# Mutating a nanobody against mouse lactadherin

The target is the F5/8 type C domain of mouse lactadherin.

Target sequence: CSEPLGLKNNTIPDSQMSASSSYKTWNLRAFGWYPHLGRLDNQGKINAWTAQSNSAKEWLQVDLGTQRQVTGIITQGARDFGHIQYVASYKVAHSDDGVQWTVYEEQGSSKVFQGNLDNNSHKKNIFEKPFMARYVRVLPVSWHNRITLRLELLGC

Starting nanobody, numbered sequentially along the chain: QLQLVESGGGLVQAGGSMRLSCAASGTDIVYLMGWHRQAPGKQRELVAKILDGVTDYDDSVKGRFTISRDNTKNTVYLQMNSLKVEDTAVYYCAAKLGLLSDNLYWGQGTQVTVSS

A model of the two together, with the target as the first chain:
Amino acid sequence: CSEPLGLKNNTIPDSQMSASSSYKTWNLRAFGWYPHLGRLDNQGKINAWTAQSNSAKEWLQVDLGTQRQVTGIITQGARDFGHIQYVASYKVAHSDDGVQWTVYEEQGSSKVFQGNLDNNSHKKNIFEKPFMARYVRVLPVSWHNRITLRLELLGC
Amino acid sequence: QLQLVESGGGLVQAGGSMRLSCAASGTDIVYLMGWHRQAPGKQRELVAKILDGVTDYDDSVKGRFTISRDNTKNTVYLQMNSLKVEDTAVYYCAAKLGLLSDNLYWGQGTQVTVSS
């Protein structure tokens, strides 16, 4: 199964999206690049999640509300007045309780997925080994300009 | 080529009022605009800023200064009331084109002098 799990269509509410940090334009709270904006194909001036810093310690988290089978992920970057930002590669982690995390592996090691190459194209990645989880984190490994992300999770 | 042109400065008595204007040209739209000031012997400091109608002020001017913007003319205003001698400074218009950019564009400044 490869059905959207509810980020794009807002079935997963804003309260179930969180992140390590969020960038706020000119330190104005009303202009924050919050995790709930990180939904695939979100539109607007501030239309994606952007981390406060460019660090591999940053993450974006989705609480699916209950344990779900997760089979894939689609990612997207964003544009800011001609400037392009995106996550170029990332790892995925998952959890049942939000405390104990498992980094997704293939061939016995952590999988680094190829991400985006521009601000707007969809990049789909399919998990060879689908997993059951309630919580999913995207862990950026490399990026262009800023860690900026829109996504959808796929599963059943 | 964004250009910022300030106007409206001059001499004013303490307790008085003055209105500054800053017109932006060379681009279709500028989202972030603000005012900074530099008093003699001091560093340039933020006074007020506006983004999409949301405003923020330095504590020293809250309640006395009002920033506003006419989006149809790409012009930002600073209404300064209850002026004090310590408000004396060169006032600079500042703008940003990108929401994730750190680059500021500056005008040439206009002198405001508050006499006692």

Every structure and binding outcome here comes from prediction rather than measurement.

## D56→W

Problem: Is D56→W, in the binder's CDR2, predicted to reduce affinity for the target?

Solution: Yes, it reduces predicted affinity. The aspartate rests against target L28, whereas tryptophan finds no stable partner. Binder K49 also loses its hydrogen bond to the backbone of target W26, and binder D52 and V54 leave target F31, suggesting that the bulky ring unsettles CDR2. The starting design remains the baseline.

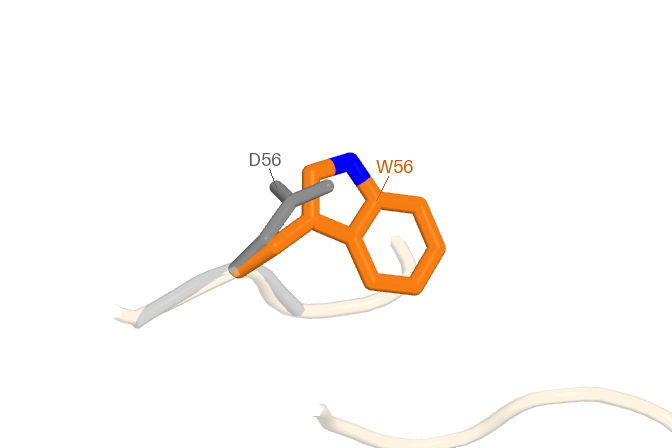
D56→W, with the old binder overlaid on the new pose, the old side chain gray and the new orange; target residues, blue in other close-ups, are too distant to appear. Dashes in these pictures mark polar contacts in a single prediction; the text goes by what most predictions agree on, which may be fewer bonds.

## L32→S

Problem: Does L32→S, in CDR1, help or hurt predicted binding?

Solution: Neither. Leucine touches target T25 and W26, while serine reaches only W26. New hydrogen bonds from other binder residues to target F81 and Y23 may offset the lost packing. The mutation is not kept.

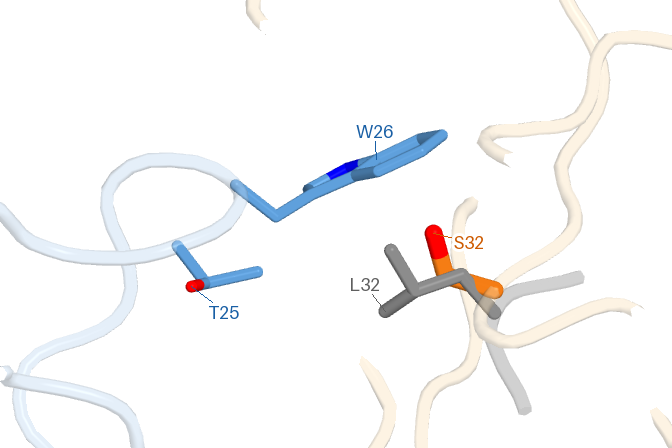
L32→S beside target T25 and W26.

## D52→E

Problem: What does D52→E, in CDR2, do to the binder's modelled affinity?

Solution: Nothing meaningful; modelled affinity holds steady. The longer acid gives up contact with target F31 but preserves the salt bridge to target K45, which may be why either residue serves. The baseline keeps D52.

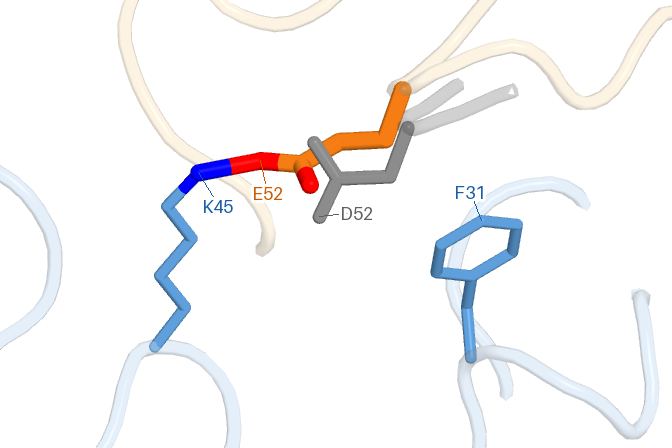
D52→E with target F31 and K45.

## L99→S

Problem: In short, what is the expected effect of L99→S, in CDR3, on binding?

Solution: It is expected to diminish binding greatly. Leucine lies against target T25, W33, K45 and I46, and its backbone hydrogen-bonds to target T25 and D80. The mutant cannot be placed reliably, so its contacts are unknown. A small polar side chain plausibly removes a hydrophobic anchor. L99 stays.

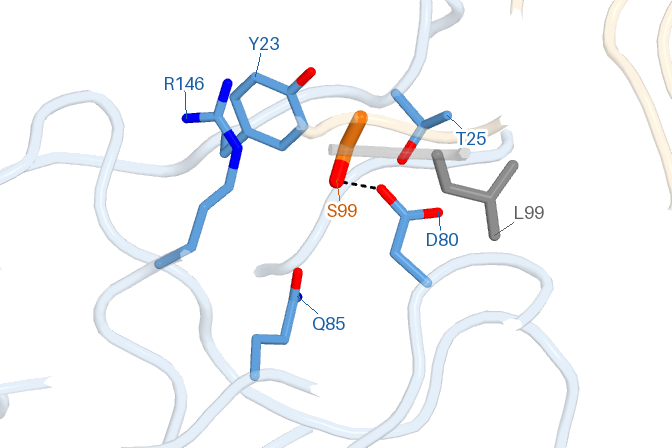
L99→S, with the old binder overlaid on the new pose, near target Y23, T25, D80, Q85 and R146.

## L100→K

Problem: Does L100→K, in CDR3, reduce computed affinity?

Solution: Yes, computed affinity falls. Lysine retains leucine's contacts with target Y23, W33, T50, D80, Q85 and R146, and adds hydrogen bonds to target T50, Q85 and T148. Burying a charge in this partly aromatic pocket, near an arginine, may cost more than those bonds repay. Binder K96 also loses touch with target W26. The baseline is unchanged.

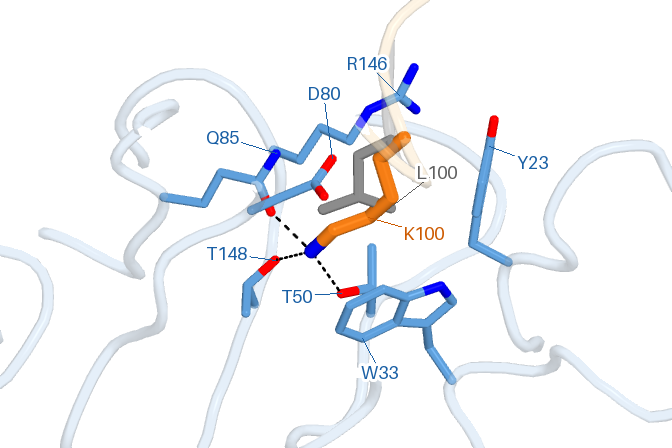
L100→K among target Y23, W33, T50, D80, Q85, R146 and T148.

## L32→A

Problem: Is L32→A, in CDR1, predicted to help or hurt?

Solution: It helps, and this mutant becomes the baseline. Alanine keeps the contact with target W26 and gives up target T25. Meanwhile binder L51 reaches T25, binder A94 meets W26, and binder D102 hydrogen-bonds to target Y23. A smaller residue may let its neighbours settle closer. Since serine brings no gain, staying nonpolar beside the tryptophan ring seems to matter too.

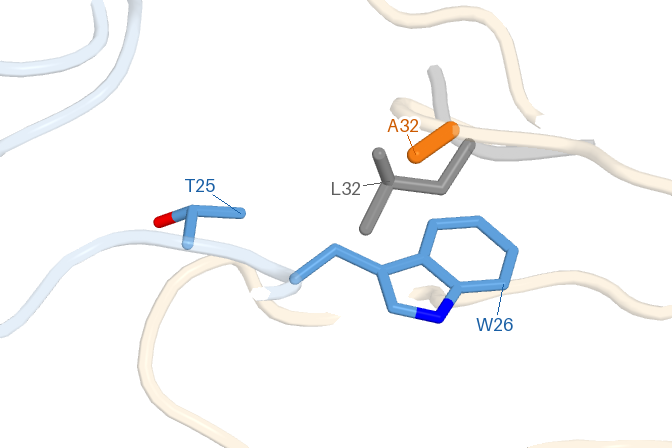
L32→A beside target T25 and W26.

## M33→W

Problem: What does M33→W, in CDR1, do to predicted affinity?

Solution: It lowers predicted affinity slightly. Both side chains only graze target W26, so the larger ring adds little interface. Small contact shifts elsewhere do not clearly explain the dip. M33 is retained.

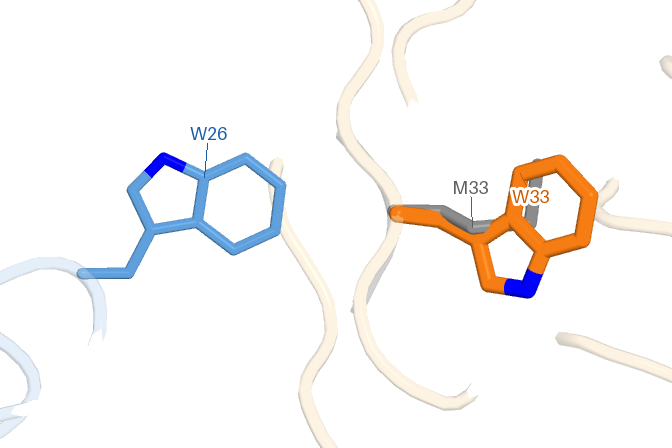
Binder M33→W near target W26.

## L99→F

Problem: What effect on binding is expected from L99→F, in CDR3?

Solution: Binding is expected to weaken sharply. In the baseline, leucine touches target T25 and K45 and makes backbone hydrogen bonds to target T25 and D80. Phenylalanine yields no trustworthy binding arrangement. Hydrophobicity alone therefore seems insufficient, perhaps because a rigid ring cannot fit where leucine does. The mutation is dropped.

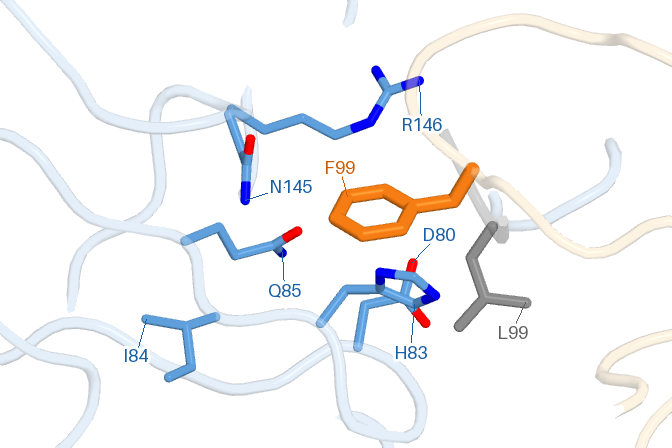
L99→F, with the old binder overlaid on the new pose, near target D80, H83, I84, Q85, N145 and R146.

## I29→Y

Problem: Does I29→Y, in CDR1, reduce modelled affinity?

Solution: No, it leaves modelled affinity about as it is. Isoleucine and tyrosine both lean on target F81, so this contact appears to accept either an aliphatic or an aromatic partner. The baseline keeps I29.

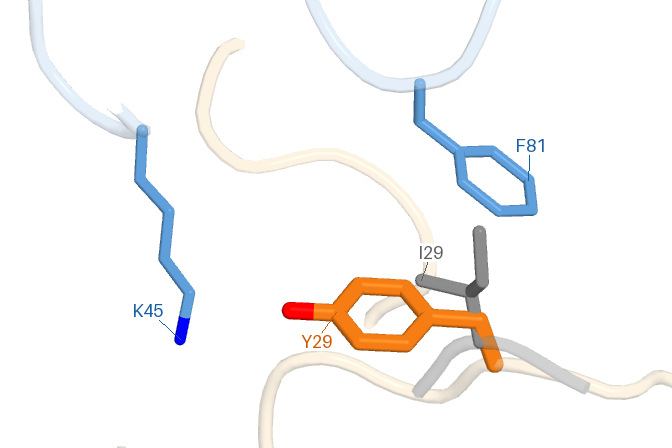
I29→Y with target K45 and F81.

## L51→I

Problem: Does L51→I, in CDR2, help or hurt computed binding?

Solution: It helps slightly and is carried forward. Isoleucine preserves leucine's contacts with target T25, L28 and F31 and adds target W26. Branching closer to the backbone may suit this hydrophobic patch, although binder A94 loses target W26 and binder D102 loses its hydrogen bond to target Y23.

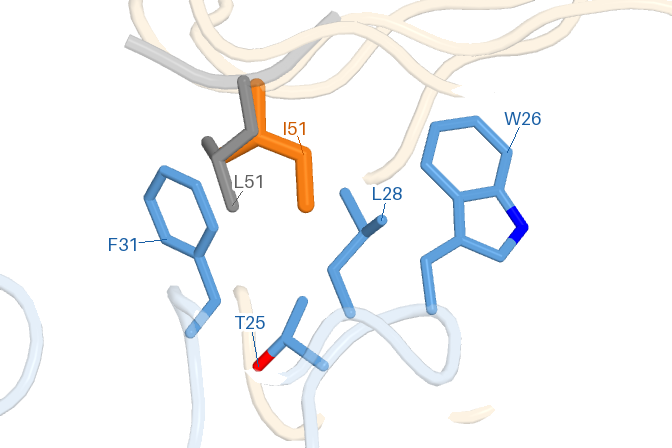
L51→I against target T25, W26, L28 and F31.

## Y31→V

Problem: What does Y31→V, in CDR1, do to the binder's predicted affinity?

Solution: It raises predicted affinity, giving a new baseline. Tyrosine touches target K45 and F81, while valine touches only F81, and binder L99 regains its contact with target W33. A compact hydrophobic group may cover the phenylalanine well enough while leaving CDR3 more room to settle.

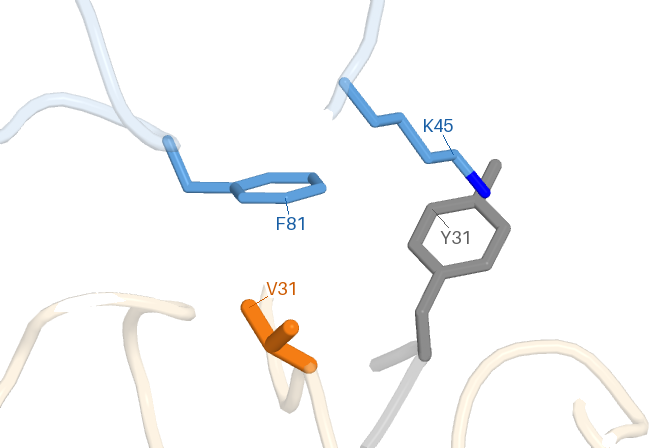
Binder Y31→V with target K45 and F81.

## I50→Y

Problem: Briefly, how is I50→Y, in CDR2, expected to affect binding?

Solution: It is expected to enhance binding, and it joins the baseline. Neither residue does more than brush target W26, so direct contact does not explain the gain. Binder K96 now meets target T25 and binder L99 meets target I46, which suggests an indirect effect on how the loops sit.

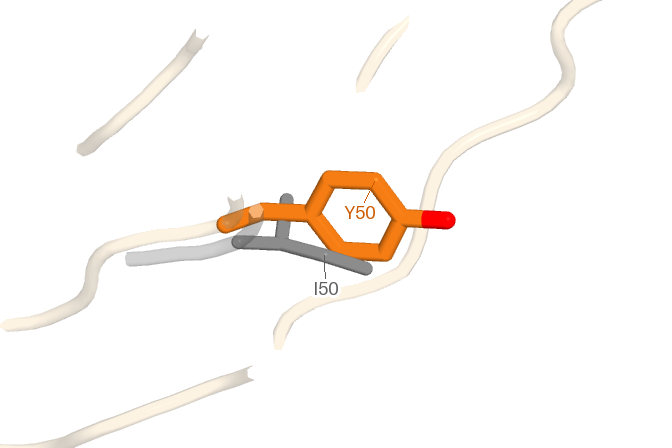
I50→Y, with no target residue near enough to be drawn.

## L99→T

Problem: Is L99→T, in CDR3, predicted to reduce affinity?

Solution: Yes, predicted affinity drops. Threonine keeps the backbone hydrogen bonds, adds a hydrogen bond to target D80 and touches target F31, but loses leucine's packing with target W33 and I46. Binder L100 also loses its backbone bond to target R146. The new polar bond apparently cannot replace leucine's hydrophobic reach, and L99 stays.

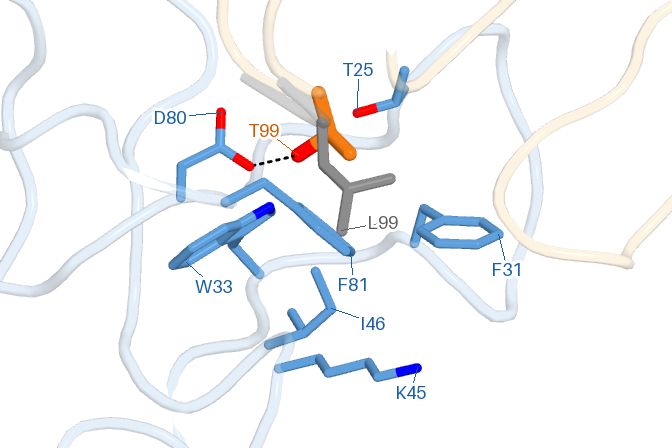
L99→T among target T25, F31, W33, K45, I46, D80 and F81.

## D56→E

Problem: Does D56→E, in CDR2, help or hurt modelled binding?

Solution: It hurts. Both acids touch target L28, but in the mutant, binder I51 and K96 lose target T25 and binder L99 loses target I46. Together with the tryptophan result, this suggests that extra size here disturbs the wider fit. D56 is kept.

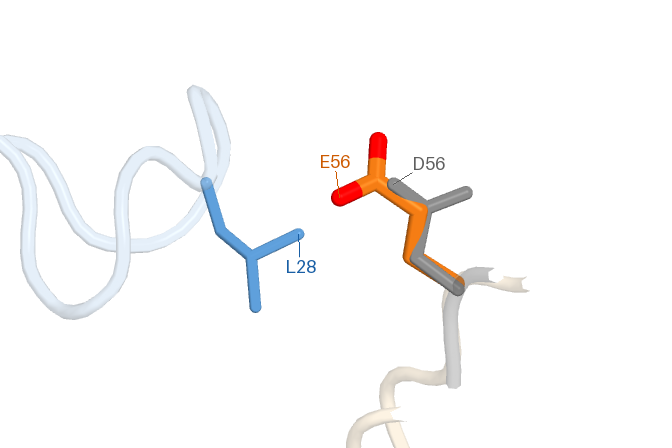
D56→E beside target L28.

## A32→P

Problem: What does A32→P, in CDR1, do to computed affinity?

Solution: It lowers computed affinity. Proline touches target W26 as alanine does, and no contact is lost, so the contacts leave the result unexplained. Proline's constrained backbone and missing amide hydrogen may strain CDR1. A32 remains.

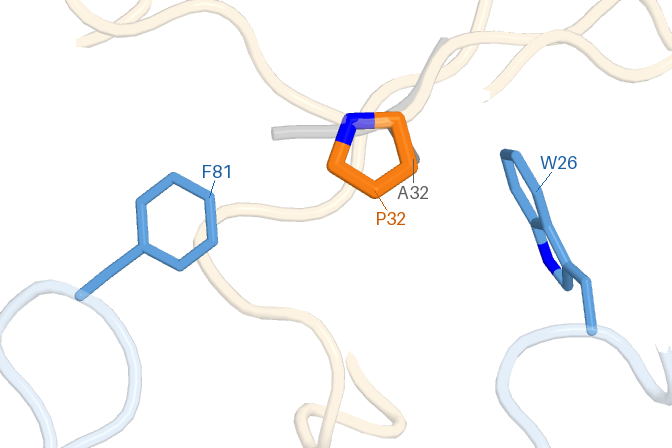
A32→P with target W26 and F81.

## L32→A/L51→I/Y31→V/I50→Y

The best design carries these four mutations. It is predicted to bind far better than the starting nanobody, and its interface is modelled with confidence.

Final sequence: QLQLVESGGGLVQAGGSMRLSCAASGTDIVVAMGWHRQAPGKQRELVAKYIDGVTDYDDSVKGRFTISRDNTKNTVYLQMNSLKVEDTAVYYCAAKLGLLSDNLYWGQGTQVTVSS

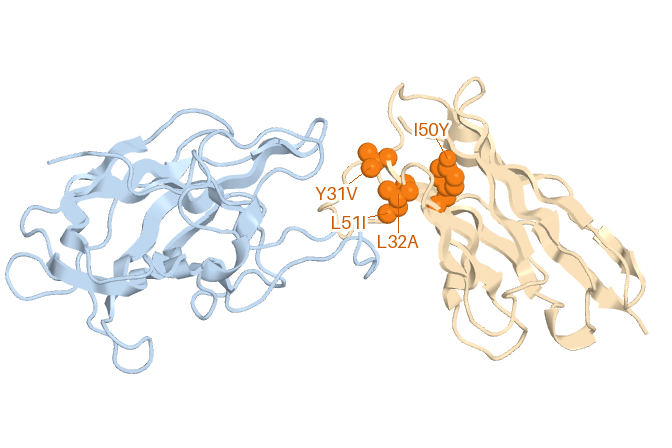
The final complex, with the target pale blue, the binder pale orange and the side chains that differ from the start as orange spheres.

## What this target wants from a binder

The predictions favor leucines at binder positions 99 and 100. L99 lies against target T25, W33, I46 and F81, while L100 fills the pocket around target Y23, W33 and Q85. Between them, their backbones hydrogen-bond to target T25, D80 and R146. Nearby, binder D102 pairs with target Y23 and R146.

Around target W26, L28 and F31, the predictions favor nonpolar side chains of modest size: alanine at binder position 32 and, narrowly, isoleucine at 51. Binder K49 bonds to the backbone of target W26, and the short binder D56 suits target L28. Facing target F81, valine is preferred to tyrosine at binder position 31, while position 29 accepts isoleucine or tyrosine. Either acid at binder position 52 pairs with target K45, and tyrosine is favored at binder position 50 despite scant contact.

The predictions disfavor small polar or aromatic replacements at binder position 99, lysine at 100, larger residues at 56, proline at 32 and, mildly, tryptophan at 33. At the two CDR3 leucines, extra hydrogen bonds appear to be a poor trade for hydrophobic fit.